Redesigning an antibody against the antitoxin YobK

The binder covers an acid-rich surface of YobK, an antitoxin from Planctomycetia, where helices, strand edges and loops meet. All structures and changes in binding here come from calculations on predicted interfaces, not from measurements.

Target, possibly one domain of the protein: MHSHIDAFPDKQCGAGANDDDIASAETALGIQFPESYRSFLRKVGWGEFSYELLYGLGMDTPDPLGLVRNTLSERHEASPPLPLHFLPVMNDGAGNNYCLDTSRLVSGECPVVFWDHEQGNNQTPDVEAESFDLWLIELLEELLQG

Starting antibody Fv: VH: EVQLQESGPSLVKPSQTLSLTCSVTGDSISRYSSSWIRKFPGNKLEYMGYIRVKGKTYYHPSLKSRISITRDTSKNQYYLQLNSVTTEDTATYYCARGRLEYWGQGTSVTVSS VL: DIVLTQSPATLSVTPGDSVSLSCRASQSVFLYLHWYQQKSHESPRLLIKYASILASGIPSRFSGSGSGTDFTLSINSVETEDFGMYFCQQSNRFYFTFGGGTKLEIK

In silico complex, binder last:
């Protein structure tokens, strides 16, 4: 994951989040973050890779990319409301979110799922990847081809 | 560079089906969402719908009964079909990619007897 | 549907002036508000994404601000190439909607 981030040419990233910022966000959201996402947050905090915007943490995070604000907005202002155990990490540009399903956290990792705003509260979200790092590697590789 | 180009009829009769093609060069449509937008006389823009990277489609509720968006990744093209058109469907039709960062030039369609 | 109301409908300025364009939403769109420019005989061009993030290749004289229901596009020192239509668009709630536009024209 880190080498793929470093090698990506058309990017803007943050300076990284410290462990206190990450712990405060976990407390505010009632979610335990998977280890690969904590590693992303520590390394860069947030990122724009080509035109894809990943939510994150850190003092330099642009307001639209704030992880906590976006998660709370999706829980309390969206229809259908985001489940409390989903952590949105990227909006798809059409009102849907790629989310970490923290209810399925096993050995410090959980799958990335796609939350579809048109499928209602009782949807069975598609699994996009088995972990955040695998998902991000695939995303960055696909963006490099475009 | 990425380019999108709409093609199709400029005149369609009421009750017929409007069929438009978006041809894409400089990138693969299999990697991005593909959208259709139209601009009515009087500068009103309407987002009609899109086809997602994995092929699922999303349509404006007012159009769901008569719209279809499809694609052919081997031709790098995607398509709009709008059934049972009326004069109210007269507009300039645009294809657009992803988060609407790239738009086609637009094609003017008149629905008239 | 979320109605986006843009004001003013027309704004006449001299090159070098600084201007602000308003977009108001009928209900909160949080930060999911985008701005487009459309010049005569051209297709729309993305200027600002997510209320305040400048799109790639857009000059720094453009900026955006706001959240919730009230949003502003600002142009610092308008250039002759900036004249045309400006649209806001929301992507937060079901089915994207666009504002009616603001025409920026030469005085």
């Amino acid at each position: 994951m880190h080498s793929h981030i470093d090698a990506f040419p058309d990017k803007q990233c943050g300076a990284g989040a410290n462990d206190d910022d990450i712990a405060s966000a976990e407390t505010a959201l009632g979610i335990q973050f998977p280890e690969s996402y904590r590693s992303f947050l520590r390394k860069v905090g947030w990122g724009e890779f080509s035109y894809e915007l990943l939510y994150g943490l850190g003092m330099d995070t642009p307001d639209p990319l704030g992880l906590v604000r976006n998660t709370l907005s999706e829980r309390h202002e969206a229809s259908p409301p985001l489940p409390l155990h989903f952590l949105p990490v990227m909006n798809d540009g059409a009102g849907n979110n790629y989310c970490l399903d923290t209810s399925r956290l096993v050995s410090g990792e959980c799958p990335v799922v796609f939350w579809d705003h048109e499928q209602g509260n009782n949807q069975t979200p598609d699994v996009e990847a088995e972990s955040f790092d695998l998902w991000l590697i695939e995303l960055l590789e696909e963006l490099l081809q475009g | 560079e990425v380019q999108l180009q709409e093609s199709g009829p400029s005149l369609v009769k009421p009750s017929q089906t409007l069929s438009l093609t978006c041809s894409v060069t400089g990138d693969s449509i299999s990697r991005y969402s593909s959208s259709w937008i139209r601009k009515f006389p009087g500068n009103k823009l309407e987002y009609m719908g899109y086809i997602r990277v994995k092929g699922k489609t999303y349509y404006h509720p007012s159009l769901k009964s008569r719209i279809s968006i499809t694609r052919d990744t081997s031709k790098n093209q995607y398509y709009l079909q709008l059934n049972s058109v009326t004069t109210e469907d007269t507009a300039t039709y645009y294809c657009a990619r992803g988060r609407l960062e790239y738009w086609g030039q637009g094609t003017s369609v008149t629905v008239s007897s | 549907d979320i109605v986006l109301t843009q004001s003013p409908a027309t704004l006449s300025v001299t090159p070098g002036d600084s201007v602000s364009l308003s977009c108001r939403a009928s209900q909160s769109v949080f930060l999911y508000l985008h701005w487009y420019q459309q010049k005569s005989h051209e297709s729309p061009r993305l200027l600002i994404k997510y209320a305040s993030i400048l799109a790639s290749g857009i000059p720094s004289r453009f900026s955006g601000s706001g959240s919730g229901t009230d949003f502003t596009l600002s142009i610092n020192s308008v250039e002759t190439e900036d004249f045309g239509m400006y649209f806001c668009q929301q992507s937060n709630r079901f089915y994207f909607t666009f504002g009616g536009g603001t025409k920026l024209e030469i005085k």

H: and L: mark the binder's heavy and light chains, numbered sequentially along each; unprefixed residues are the target's. Each round edits the current lead, initially the starting antibody, and is compared with it.

Q: In CDR-L1, L:F30 lies against R69, N70 and S73, while L:S91 in CDR-L3 grazes the G93–G95 loop. What comes of L:F30L with L:S91V?

A: The predicted effect is negative, and the pair is dropped. The model finds no reliable binding arrangement. Leucine may cover the helix less well, or valine may crowd the loop; this round cannot separate them.

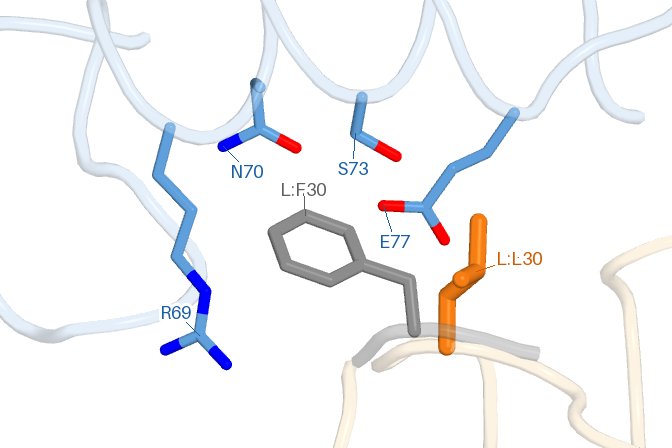
L:F30L beside R69, N70, S73 and E77, with the old side chain gray, the new one orange and target residues blue. Each close-up shows one of several predicted models, with close polar atoms joined by dashes; the text goes by what most predictions agree on, which may be fewer bonds.

Q: L:L31 in CDR-L1 rests on D63 and P64, and L:Y50 in CDR-L2 on L53 and P64. How do L:L31N and L:Y50E fare together?

A: The calculation disfavors them, so the current lead stays. Placement is again uncertain. Plausibly, polar side chains are poor partners for leucine and proline, and glutamate adds negative charge facing an acidic target.

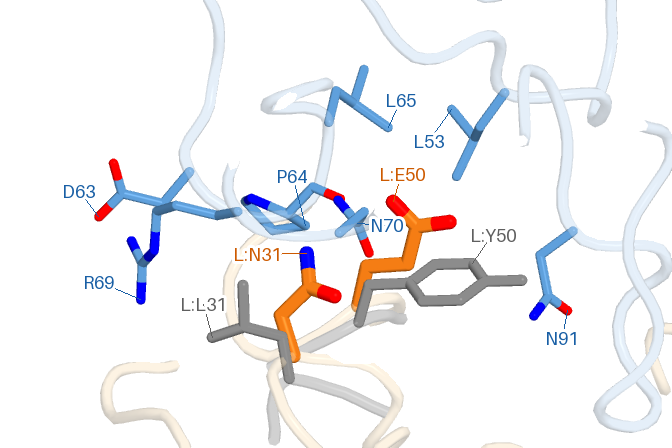
L:L31N and L:Y50E, overlaid on the earlier design's pose, near L53, D63 and P64.

Q: H:G98 in CDR-H3 has no lasting contact with the target. What does H:G98H do?

A: The design is more likely to bind, by the model, and becomes the current lead. Histidine hydrogen-bonds to the backbone of D92, probably adding an anchor where glycine had no side chain to offer.

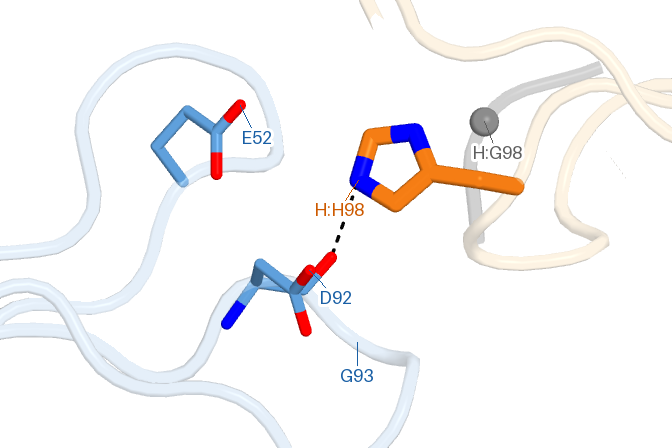
H:G98H with E52, D92 and G93.

Q: H:E101 in CDR-H3 leans on Y51, and L:F30 still covers R69, N70 and S73. What follows from H:E101V plus L:F30Y?

A: This variant underperforms in silico and is discarded. Without a trustworthy pose, contacts cannot explain why. Both replacements of L:F30 have now accompanied setbacks, though each came with another edit.

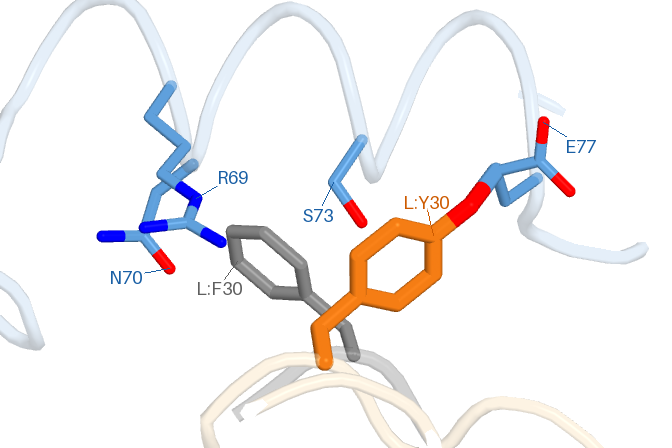
L:F30Y with R69, N70, S73 and E77.

Q: In CDR-H2, H:Y50 touches A94 and hydrogen-bonds to N96, while H:K54 forms a salt bridge with E128. How does the model judge H:Y50Q with H:K54R?

A: It rates binding less likely, and neither edit is kept. No dependable arrangement emerges. Arginine preserves the charge, making the lost aromatic ring a reasonable suspect, but neither edit is tested alone.

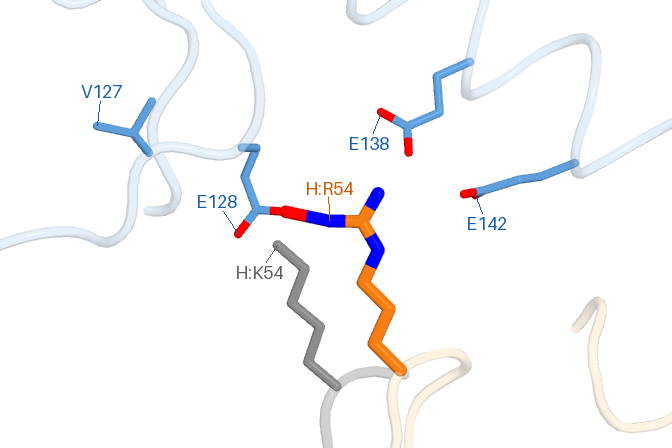
H:K54R near E128, E138 and E142.

Q: H:Y32 in CDR-H1 hydrogen-bonds to Y51 and sits against Y51 and L143. What happens when H:Y32F removes its hydroxyl?

A: The prediction is essentially unchanged, and the current lead stands. Phenylalanine only brushes Y51, suggesting that the tyrosine's contacts contribute little overall.

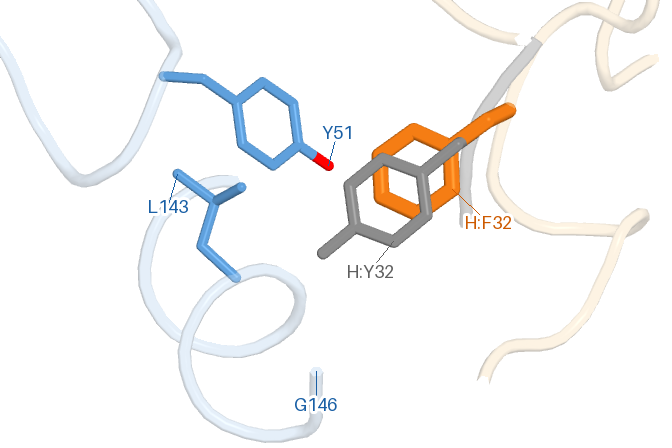
H:Y32F with Y51, L143 and G146.

Q: L:S52 in CDR-L2 just reaches P64. What is the effect of L:S52A?

A: The calculation is indifferent, so serine stays. Alanine makes no persistent contact, while L:L31 gains packing on D63 and L:R93 on A78. Position L:52 seems peripheral.

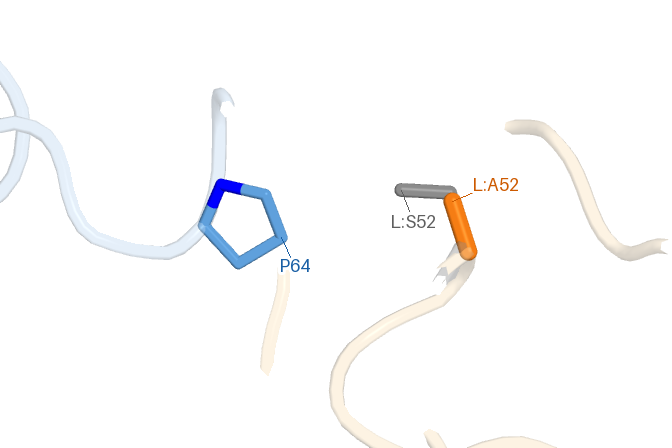
L:S52A beside P64.

Q: L:Y50 lies on L53 and P64, whereas L:Y95 in CDR-L3 has no stable contact in the current lead. What about L:Y50L with L:Y95F?

A: The pair performs about equally in silico and is not adopted. Leucine keeps the P64 contact, phenylalanine remains unengaged, and L:Y32 gains packing on N91. Alongside round two, this hints that nonpolar cover for P64 matters more than a ring.

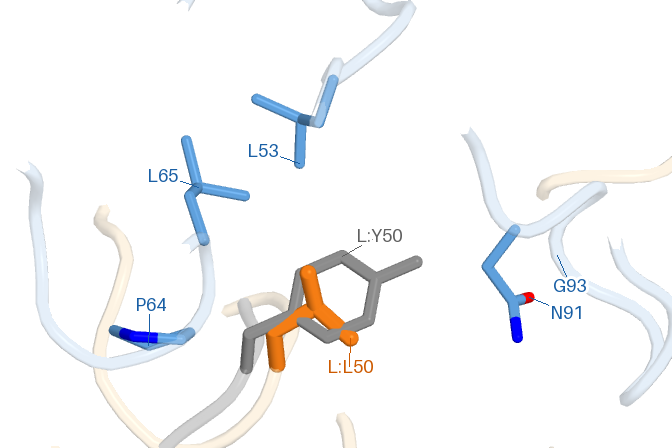
L:Y50L with L53, P64 and L65.

Q: H:R99 in CDR-H3 forms a salt bridge with E52, hydrogen-bonds to the N91 backbone and touches D92 and G93. L:Y32 in CDR-L1 hydrogen-bonds to Y55 and N70. How do H:R99H and L:Y32K fare?

A: The predicted effect is positive, and both enter the current lead. Histidine hydrogen-bonds to E52 and fits against Y51, D92 and G93, while lysine forms a salt bridge with E74. A compact polar ring may suit the former site and a positive charge the latter, but credit belongs to the pair.

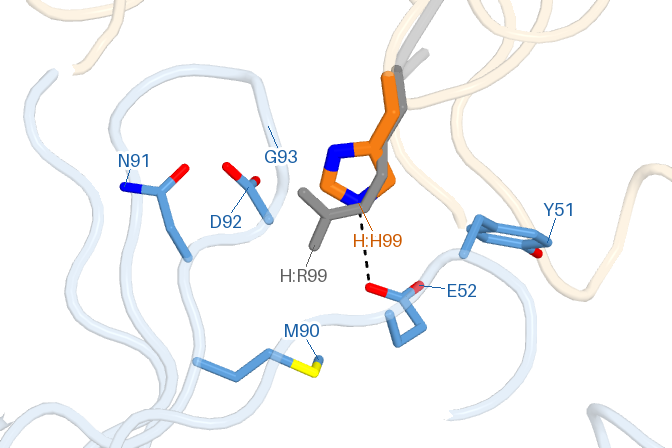
H:R99H with Y51, E52, D92 and G93.

Q: H:Y32 touches and hydrogen-bonds to Y51, and H:K56 in CDR-H2 pairs with D116. What results from H:Y32G with H:K56R?

A: The calculation favors the combination, which is carried forward. Arginine keeps the D116 salt bridge and adds a hydrogen bond and packing with Q119. Glycine makes no steady contact, but H:H98 now packs against and hydrogen-bonds to Y51, and H:H99 bonds to the D92 backbone. H:D27 loses G146. Removing the tyrosine may make room for H:H98, or arginine's longer reach may be what helps.

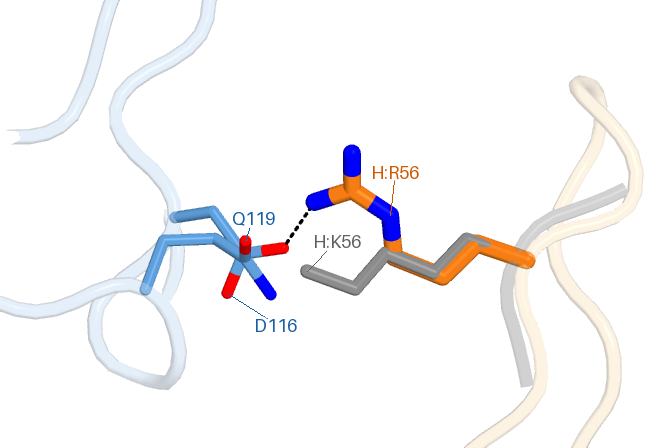
H:K56R with D116 and Q119.

Q: H:R52 in CDR-H2 rests on F114, while H:Y102 in CDR-H3 has no consistent partner. What do H:R52V and H:Y102L bring?

A: They underperform in silico, leaving the current lead in place. Valine only skims D92. Leucine and H:E101 both settle against Y51, H:H98 loses its hydrogen bond there, and H:E101 comes near the like-charged E48. Lost reach, that repulsion or both could be responsible.

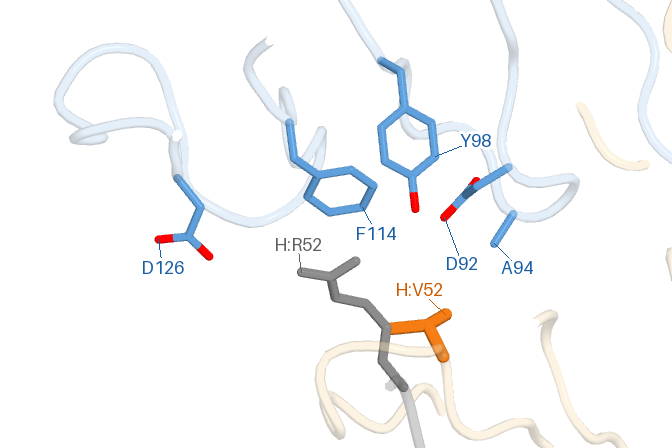
H:R52V near D92, Y98 and F114.

Q: With H:R52 still against F114, what does H:R52L do alone?

A: By the model, binding becomes less likely, so arginine remains. Leucine makes only glancing contact with D92 and N96. Both shorter, nonpolar replacements miss F114, suggesting that this acid-lined site needs arginine's length, charge or both.

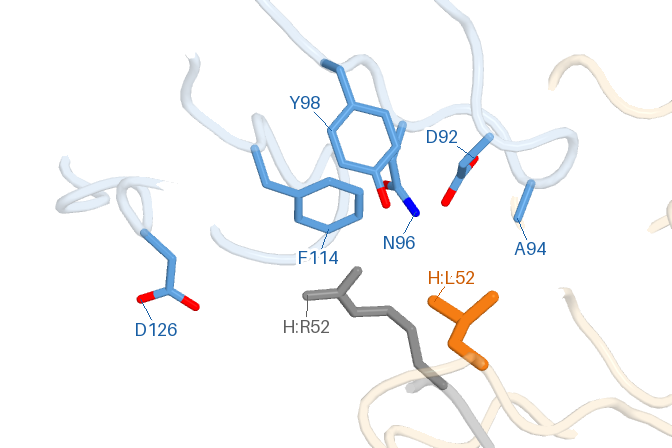
H:R52L near D92, N96, Y98 and F114.

Q: L:N92 in CDR-L3 lightly touches G95. How does L:N92D compare?

A: The predicted effect is neutral, and the edit is left behind. Aspartate sits near E74, but any repulsion between them appears too weak to matter.

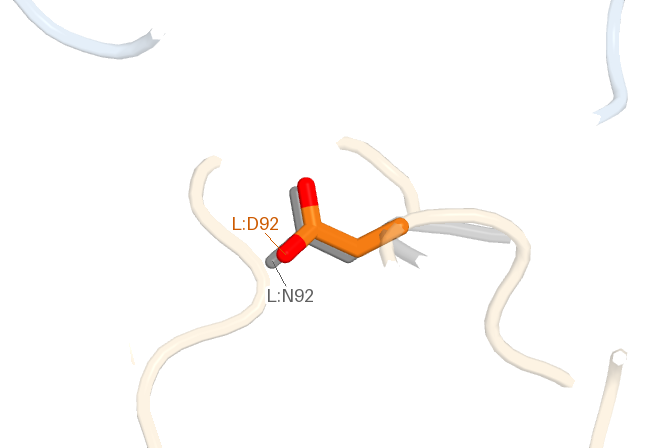
L:N92D, with no target residue close enough to be drawn.

Q: L:F96 in CDR-L3 sits against A94. What comes of L:F96P?

A: It outperforms the current lead in silico and replaces it. Proline still touches A94, but the pose shifts. H:S28 meets G146, and H:R31 trades E142 for packing and a backbone hydrogen bond at L143. H:R52 leaves F114, and H:K54 leaves E128. The smaller, rigid residue may let the antibody seat differently, though this mixed exchange of contacts does not settle the cause.

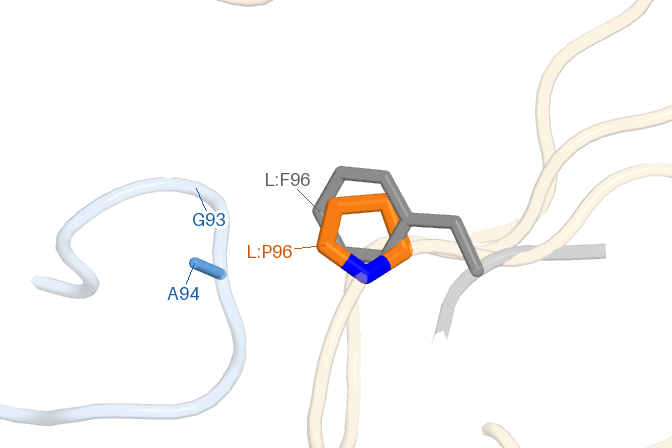
L:F96P with G93 and A94.

The best design overall carries H:Y32G, H:K56R, H:G98H, H:R99H, L:Y32K and L:F96P. The calculation favors it over the start by a large margin, with moderate confidence in its interface.

Final antibody: VH: EVQLQESGPSLVKPSQTLSLTCSVTGDSISRGSSSWIRKFPGNKLEYMGYIRVKGRTYYHPSLKSRISITRDTSKNQYYLQLNSVTTEDTATYYCARHHLEYWGQGTSVTVSS VL: DIVLTQSPATLSVTPGDSVSLSCRASQSVFLKLHWYQQKSHESPRLLIKYASILASGIPSRFSGSGSGTDFTLSINSVETEDFGMYFCQQSNRFYPTFGGGTKLEIK

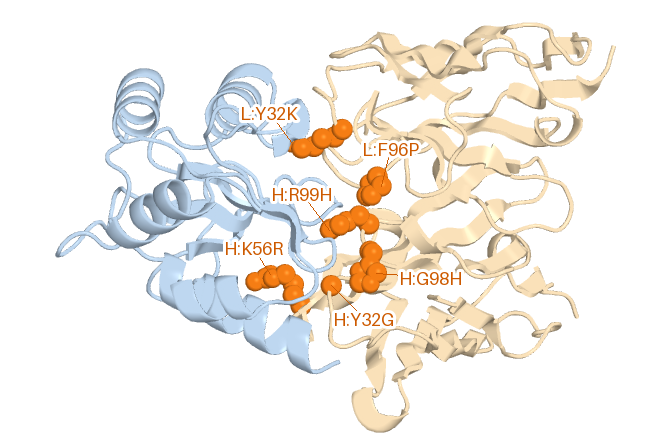
The final complex, with the target pale blue, the binder pale orange and side chains that differ from the start as orange spheres.

The predictions favor long, positive side chains facing this target's acids. In the final pose, H:R52 pairs with E52, H:K54 with E138, H:R56 with D126 and E128, and L:R93 with E74. At the center, they favor histidines at H:98, against Y51, and H:99, hydrogen-bonded to E52. Proline suits L:96 beside A94. Only H:G98H and L:F96P are isolated as improvements.

Elsewhere, the preferred design keeps aromatic H:Y50 over D92 and A94, L:F30 over R69 and N70, and nonpolar cover from L:L31 and L:Y50 around P64. Lysine at L:32 ends up hydrogen-bonded to Y55 and N70. The clearest thing to avoid is a shorter, nonpolar residue at H:52. More tentatively, since the evidence comes from paired edits, the predictions discourage polar or acidic replacements around P64 and changes to L:F30 or H:Y50.